Scientist: The target is a bacterial cupin type-2 domain-containing protein: MILKRAYDVTPQKISTDKVRGVRKRVLIGLKDAPNFVMRLFTVEPGGLIDRHSHPWEHEIFVLKGKLTVLKEQGEETVEEGFYIFVEPNEIHGFRNDTDSEVEFLCLIPKEGGE

The starting design is a nanobody: QVQLVESGGGLVQPGGSLRLSCAASGFTVSSSAMTWVRQAPGKGPEWIAVIAGDKAFYRTDSTKGRFTISRDNAKNTLYLQMTSLKPEDTALYYCAKLDPDFMIILYRGPGTQVTVSS

Backbone model:
């Protein structure tokens, strides 16, 4: 059994050509769980996870702030308390268009790594 | 400059085997998340397997048990070993470097054609 505060996990800063202004905390990873991974993402103001797709789903819950969800066609803004299901192969991305941090919990199957 | 170059494709009879190679330059394969993807005529892209760190994940049901992803760190090369090939395996096969946190394709090669026919 793991009982820990999420913020006690040291975040990893993510910066690539397609992802900027994002920090990741792997709360429950593949070393601890056999089926799916729990990650906490923090998106800084102006942060971006560019549009992409892969053959597994996301289960997402918005914990803090307003998150812009990038779809194949268009965008939609959601806020704290919303959940998001991204289907396998669905084009998706995320952006923080606000001046405050956005946080969301993300679950992926083990096939998606950590 | 990142570059990926696939090789090893060609015409093969049903039941045959091929090993595809993906030579990488401009980055280190051993420290990267990598995948093989195939694109058949009239179908969407199909991810075959992902290799990241010491683990290989995710294979399509139609290739399960027949295709294996691996790498040779000394040669900076990714492989796809294909066995028991079927006509439905006919496709363009390409390798890609992934962002390890979101599995976004950052770079891909031009691909190598595999044709399985009598």
């Amino acid at each position: 059994m793991i009982l820990k505060r999420a913020y006690d996990v040291t975040p990893q800063k993510i910066s690539t050509d397609k992802v900027r202004g994002v920090r990741k905390r792997v709360l429950i990873g593949l070393k601890d769980a056999p089926n799916f991974v729990m990650r906490l993402f923090t998106v800084e103001p102006g942060g971006l996870i560019d549009r992409h797709s892969h053959p597994w789903e996301h289960e997402i819950f918005v914990l803090k702030g307003k998150l812009t969800v990038l779809k194949e066609q268009g965008e939609e803004t959601v806020e704290e308390g919303f959940y998001i299901f991204v289907e396998p192969n669905e084009i998706h991305g995320f952006r923080n268009d606000t001046d405050s941090e956005v946080e969301f919990l993300c679950l992926i199957p083990k096939e998606g790594g950590e | 400059q990142v570059q990926l170059v696939e090789s090893g494709g060609g015409l093969v009879q049903p039941g045959g085997s091929l090993r595809l190679s993906c030579a990488a330059s401009g980055f280190t394969v051993s420290s990267s998340a990598m995948t093989w993807v195939r694109q058949a005529p009239g179908k969407g892209p199909e991810w075959i397997a992902v290799i990241a760190g010491d683990k290989a994940f995710y294979r399509t049901d139609s290739t399960k048990g027949r295709f294996t992803i691996s790498r040779d760190n000394a040669k900076n090369t990714l492989y796809l070993q294909m066995t028991s090939l079927k006509p439905e395996d006919t496709a363009l096969y390409y390798c890609a470097k992934l962002d390890p946190d979101f599995m976004i394709i950052l770079y891909r090669g031009p691909g190598t054609q595999v044709t399985v026919s009598s």

How does it sit on the target?

Colleague: The structures and binding outcomes here are all computed, not measured. Numbering runs sequentially along each chain, with no antibody scheme.

CDR3 supplies much of the interface. Its D101 lies against target I14 and K24, forming a salt bridge with K24 and a backbone hydrogen bond to R39. Binder F102 nestles among target I14, V19, F41 and I49, with a backbone hydrogen bond to H52. Binder M103 meets target W56 and G112, and binder I104 meets target K18 and H52. Elsewhere, framework W47 rests on target H54, P55 and W56, and F57 of CDR2 leans on the target's helical K110 and E111.

Scientist: In your opinion, does I104R push the binder's affinity up or down?

Colleague: Down, and steeply, in the prediction. The CDR3 isoleucine lies against target K18 and H52, whereas the arginine variant has no reliable placement. A long, positive side chain probably suits this spot beside a lysine less well than a compact hydrophobic one. The starting sequence remains the working design.

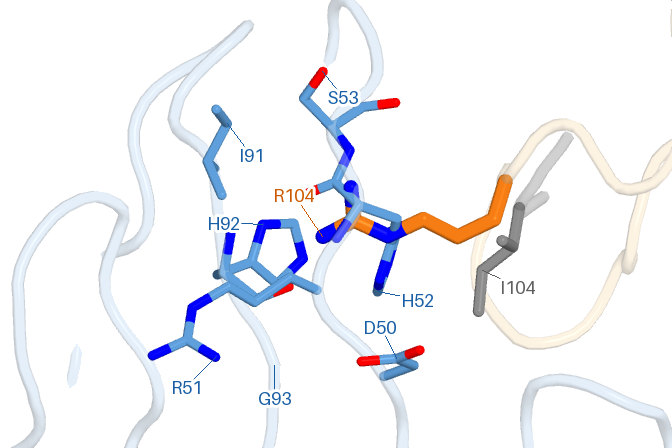
I104R overlaid on the earlier design's pose, with the old side chain gray, the new one orange, and target residues including D50, R51 and H52 blue. Each close-up shows one of several predicted models, with close polar atoms joined by dashes; the text goes by what most predictions agree on, which may be fewer bonds.

Scientist: I need a binder at least as good as the working design. Does R59L clear that bar?

Colleague: Yes, and it is predicted to surpass it by far. This CDR2 arginine has no stable contact, but leucine settles against target P55, W56 and E111. The proline and tryptophan rings likely offer a nonpolar surface that leucine covers well. R59L joins the working design.

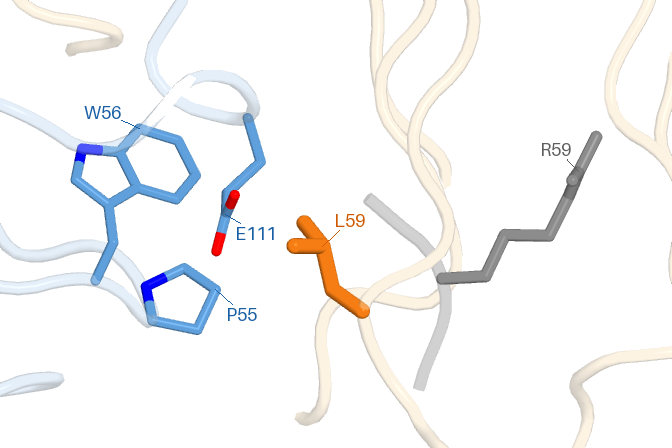
R59L with target P55, W56 and E111.

Scientist: Does Y107N reduce affinity for the target?

Colleague: No, predicted affinity seems steady. The CDR3 tyrosine hydrogen-bonds to target D17, and asparagine makes no lasting contact, which suggests that bond contributes little. The working design keeps Y107.

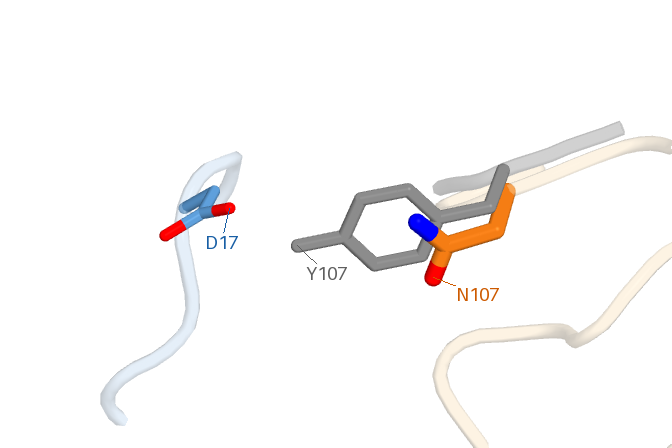
Y107N with target D17.

Scientist: True or false: K55L costs the nanobody some binding.

Colleague: False; modelled binding is about the same. The CDR2 lysine has no consistent partner here, and leucine only grazes target L30, apparently too lightly to matter. The substitution is not carried forward.

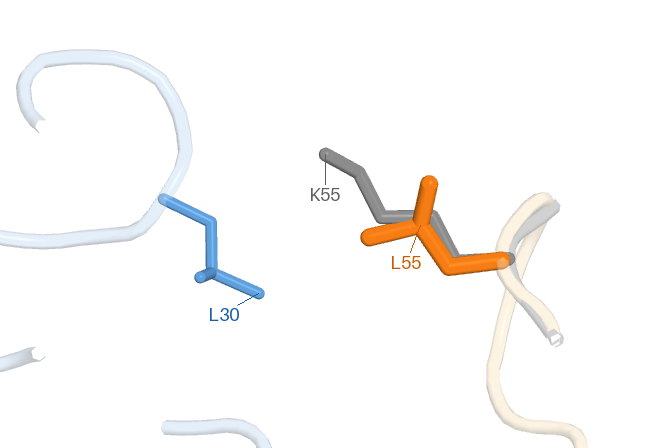
K55L with target L30.

Scientist: Does F102W give the target a stronger partner than the working design?

Colleague: Yes, a stronger one is predicted. In the working design, this CDR3 phenylalanine contacts target I14, V19, V22, F41 and I49. Tryptophan gives up I14 and V22 but adds packing against H52, H58, F94 and F104 of the target, keeping the backbone hydrogen bond to H52. Its larger ring system seems to fill this aromatic-rich pocket more fully. Binder K55 also comes to rest on target L30. The working design is now R59L/F102W.

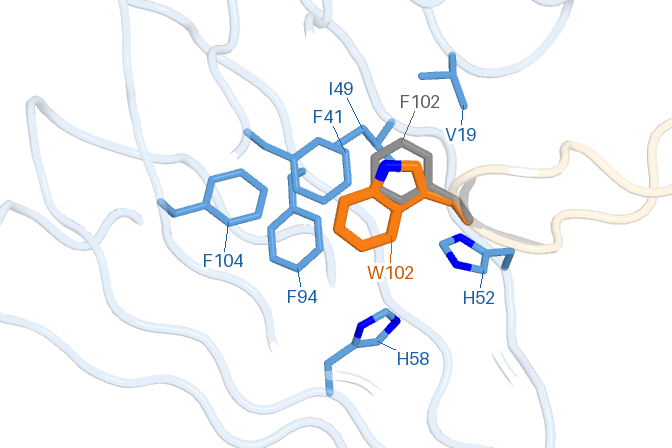
F102W with target V19, F41, I49, H52, H58, F94 and F104.

Scientist: Is the M103I variant going to bind worse?

Colleague: Yes, far worse, by the prediction. Methionine in CDR3 lies against target W56 and G112, while with isoleucine no dependable binding arrangement emerges. Both are hydrophobic, so shape may be the issue: methionine is slender and flexible, and isoleucine branches near the backbone. M103 stays.

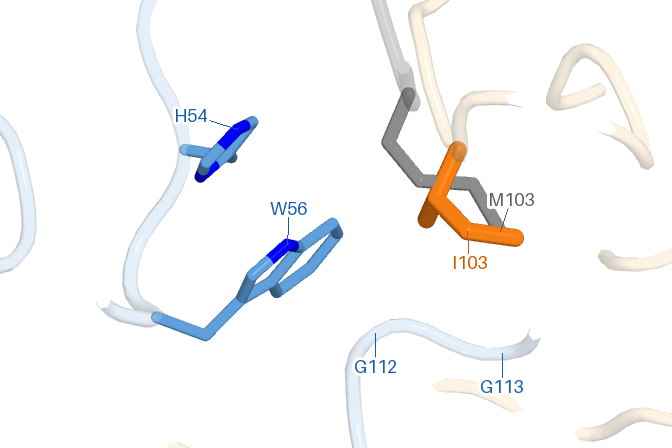
M103I with target H54, W56, G112 and G113.

Scientist: Which way does W102D move affinity, up or down?

Colleague: Sharply down, as computed. Tryptophan occupies the pocket around target F41, I49 and F94, and the aspartate variant cannot be placed with confidence. It presumably sacrifices that packing while bringing a charge into largely nonpolar surroundings. The working design keeps W102.

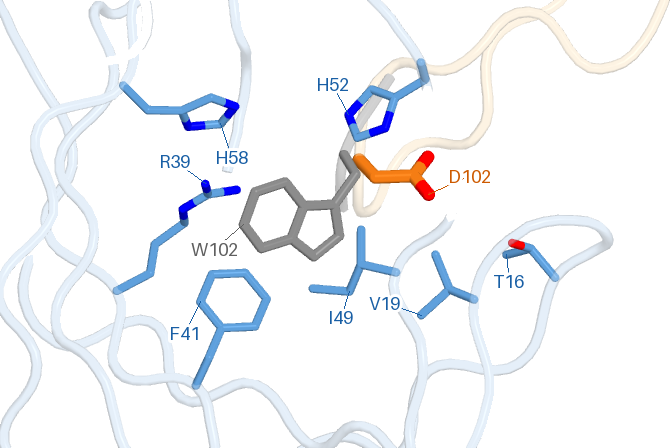
W102D with target residues including V19, R39, F41 and I49.

Scientist: Is the I104T variant at least as good as the working design?

Colleague: No, it is predicted to fall far short. Isoleucine's contacts with target K18 and H52 give way to an uncertain pose. Threonine shares the branching but is smaller and polar, so branching alone appears insufficient here. I104 is retained.

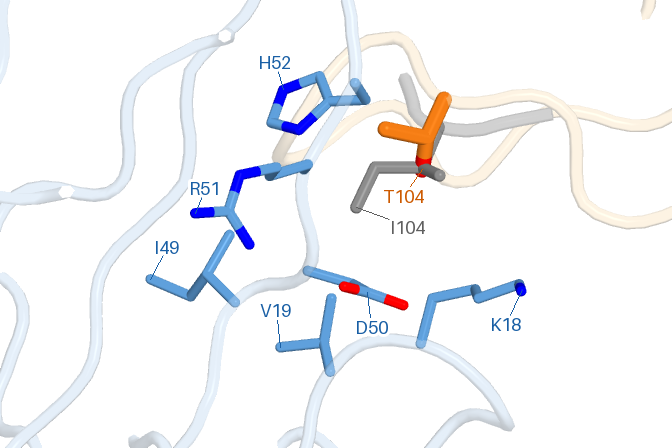
I104T overlaid on the earlier design's pose, with target residues including K18, V19 and H52.

Scientist: Does W102L lower the binder's affinity?

Colleague: Yes, modelled affinity decreases. Leucine still touches target V19, F41 and I49, but loses H52, H58, F94 and F104, along with the backbone hydrogen bond. Binder K55 also leaves target L30. Leucine looks too small to replace the broad ring, and W102 stays.

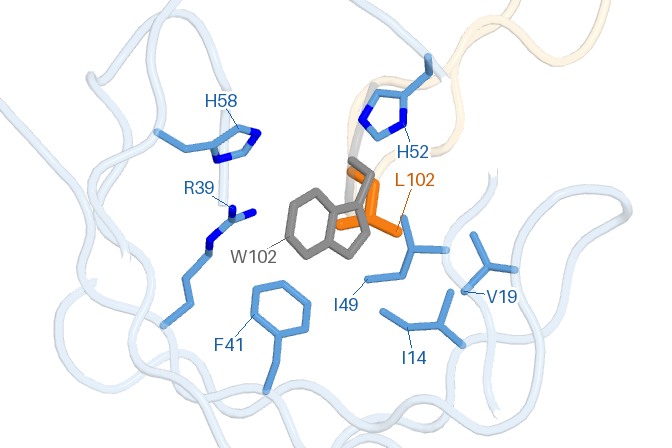
W102L with target residues including V19, F41, I49 and H52.

Scientist: True or false: D99N sacrifices some binding.

Colleague: True, and the predicted loss is large. This CDR3 aspartate only brushes target I14, T16 and V19, yet the asparagine variant has no trustworthy pose. Those light contacts don't explain it. The side chains are similar in size, so the negative charge may matter. D99 remains in the working design.

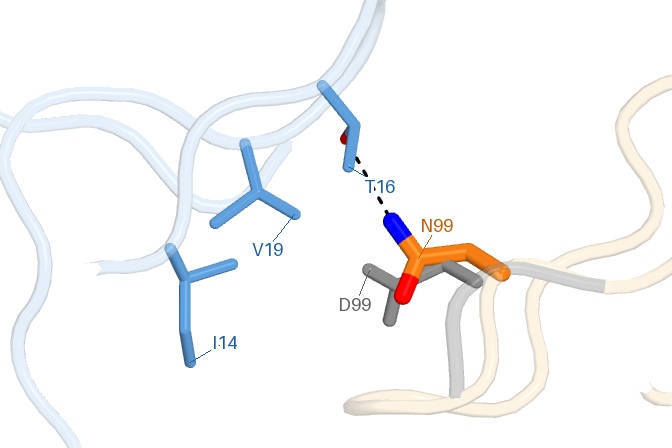
D99N with target I14, T16 and V19.

Scientist: Does the target get a stronger partner with D101Q?

Colleague: No, a much weaker one is expected. Aspartate contacts target I14, pairs with K24 and makes a backbone hydrogen bond to R39. With glutamine, the complex has no convincing geometry. A neutral amide cannot form the salt bridge, which plausibly accounts for the drop. D101 is kept.

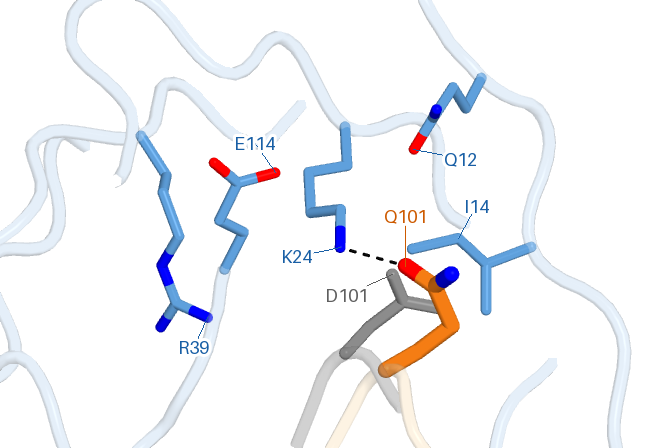
D101Q with target Q12, I14, K24, R39 and E114.

Scientist: Is D99S going to make binding worse?

Colleague: Yes, predicted binding is much worse. Aspartate skims target I14, T16 and V19, while serine leaves the binder without a well-defined position. As with asparagine, losing the charge is a possible cause, though no salt bridge to the target appears here. The working design is unchanged.

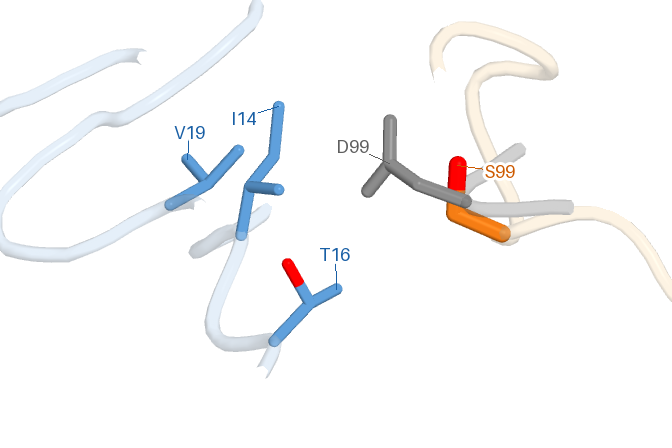
D99S with target I14, T16 and V19.

Scientist: What is your view of I104N: affinity up or down?

Colleague: Far down, according to the prediction. Where isoleucine rests on target K18 and H52, asparagine yields no credible docking. Together with arginine and threonine, this suggests the position needs nonpolar bulk against the lysine's carbon chain and the histidine ring. I104 stays.

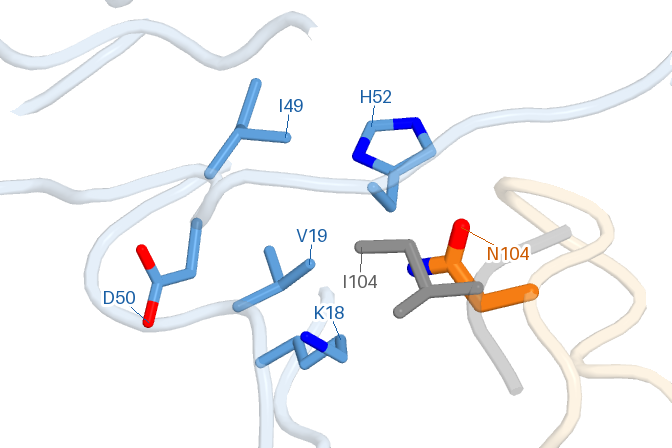
I104N with target K18, V19, I49, D50 and H52.

Scientist: I need to match the working design at least. Does D99E manage that?

Colleague: Yes, and it is predicted to do better. Aspartate's glancing contacts with target I14, T16 and V19 become firmer packing on T16 and V19. Glutamate preserves the charge, and its extra methylene probably supplies the reach. The working design becomes R59L/D99E/F102W.

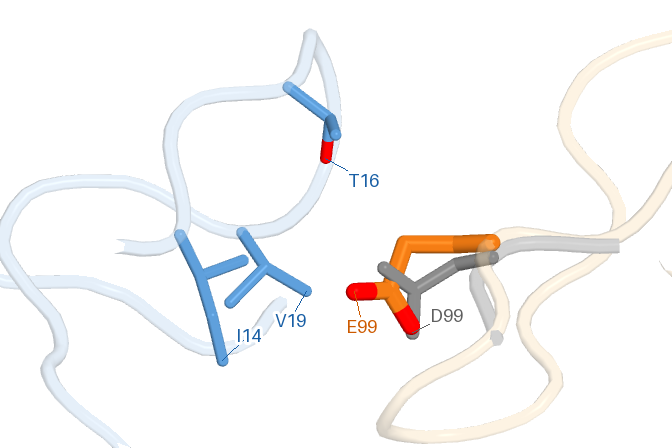
D99E with target I14, T16 and V19.

Scientist: Does W102S reduce affinity?

Colleague: Yes, computed affinity drops greatly. Tryptophan's extensive packing and backbone hydrogen bond are replaced by faint contacts with target V19, H52 and H54. A small polar serine likely leaves the pocket mostly empty. W102 is retained.

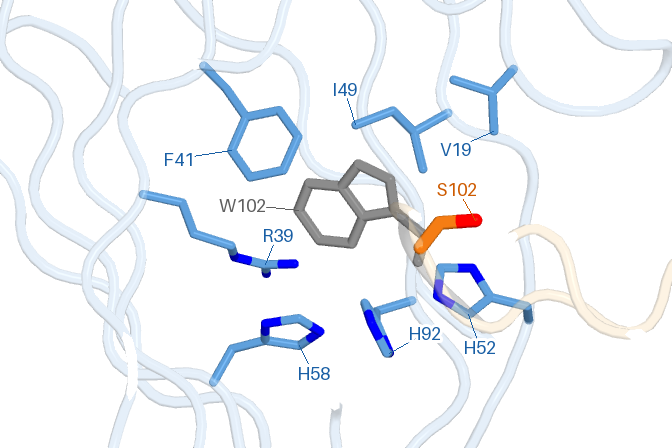
W102S with target residues including V19, F41, H52 and H58.

Scientist: True or false: W102L costs binding now that the binder carries E99.

Colleague: True, with a large predicted loss. Leucine again holds only target V19, F41 and I49, without tryptophan's other ring contacts or the backbone hydrogen bond. Binder E99 also loses its packing on target V19, so its benefit may depend on how the pocket is filled. The working design keeps tryptophan.

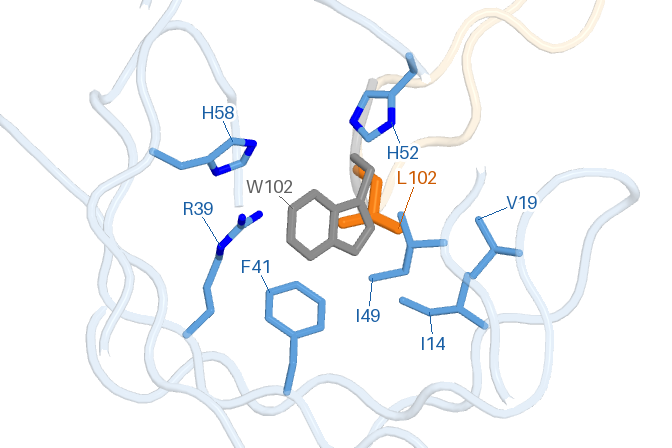
W102L with target residues including I14, V19, F41 and I49.

Scientist: Does L59A make a stronger partner than the working design?

Colleague: No, a far weaker one in the prediction. Leucine covers target P55, W56 and E111, and the alanine variant cannot be reliably positioned. A methyl group is probably too short to reach that patch. L59 stays.

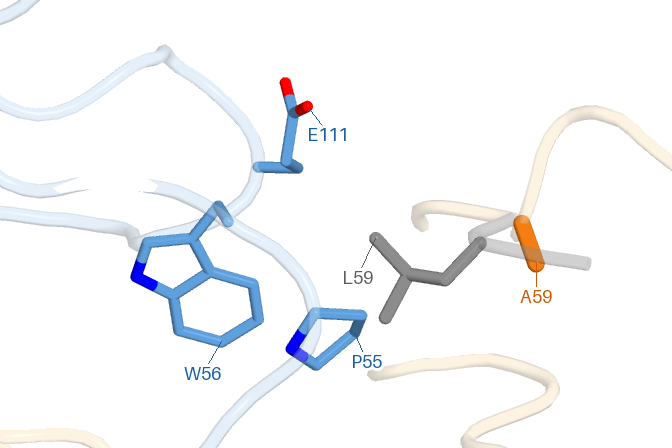
L59A overlaid on the earlier design's pose, with target P55, W56 and E111.

Scientist: Is the D101F variant going to bind the target worse?

Colleague: Yes, it is expected to bind far worse. Phenylalanine keeps the contacts with target I14 and K24 and the backbone hydrogen bond to R39, and adds Q12, but the salt bridge is gone. As with glutamine, the charge pair seems to be what is missed, and added packing does not compensate. D101 stays.

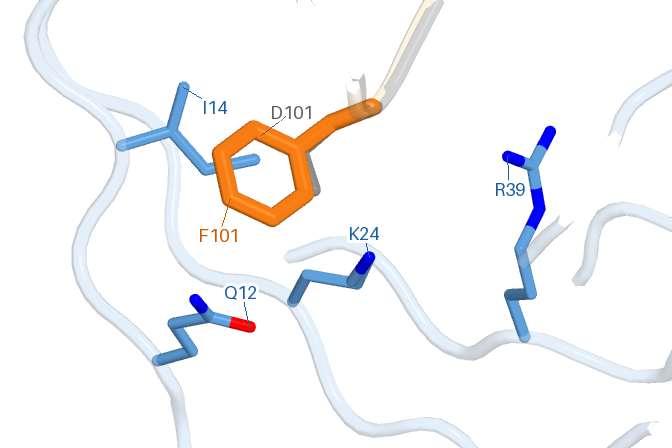
D101F with target Q12, I14, K24 and R39.

Scientist: Which design comes out best overall?

Colleague: R59L/D99E/F102W, which has a confidently modelled interface and is predicted to bind far better than the start. Its sequence is: QVQLVESGGGLVQPGGSLRLSCAASGFTVSSSAMTWVRQAPGKGPEWIAVIAGDKAFYLTDSTKGRFTISRDNAKNTLYLQMTSLKPEDTALYYCAKLEPDWMIILYRGPGTQVTVSS

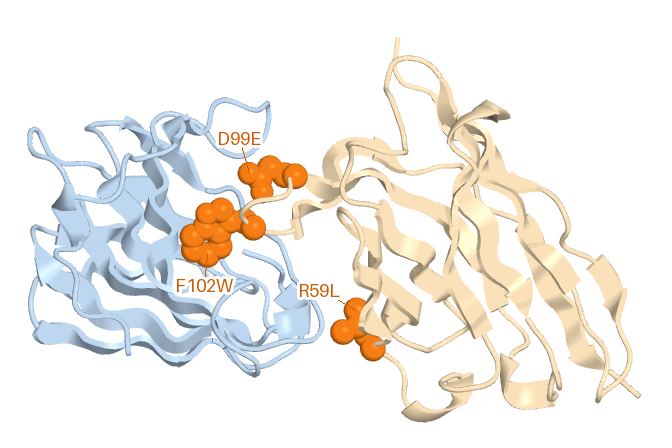
The whole final complex, with the target pale blue, the binder pale orange and the R59L/D99E/F102W side chains as orange spheres.

Scientist: What does this target want from a binder?

Colleague: The predictions favor a CDR3 that combines hydrophobic packing with acidic side chains. At binder position 102, they prefer a large aromatic, tryptophan, in the pocket lined by target V19, F41, I49, H52, H58, F94 and F104. They favor aspartate at 101 to pair with target K24, and an acid at 99, preferably glutamate, against target T16 and V19. Flexible methionine suits 103, by target W56 and G112, and nonpolar isoleucine suits 104, by target K18 and H52.

In CDR2, they favor leucine at 59 over target P55 and W56. Binder W47, F57 and L106, the last against target K18, also sit in the final interface, though no trial tests them. Positions 55 and 107 each tolerate the substitution tried, without gain.

The changes to avoid, on these predictions, are removing the negative charge at binder 99 or 101, shrinking 102 or 59, putting isoleucine at 103, and making 104 polar or charged.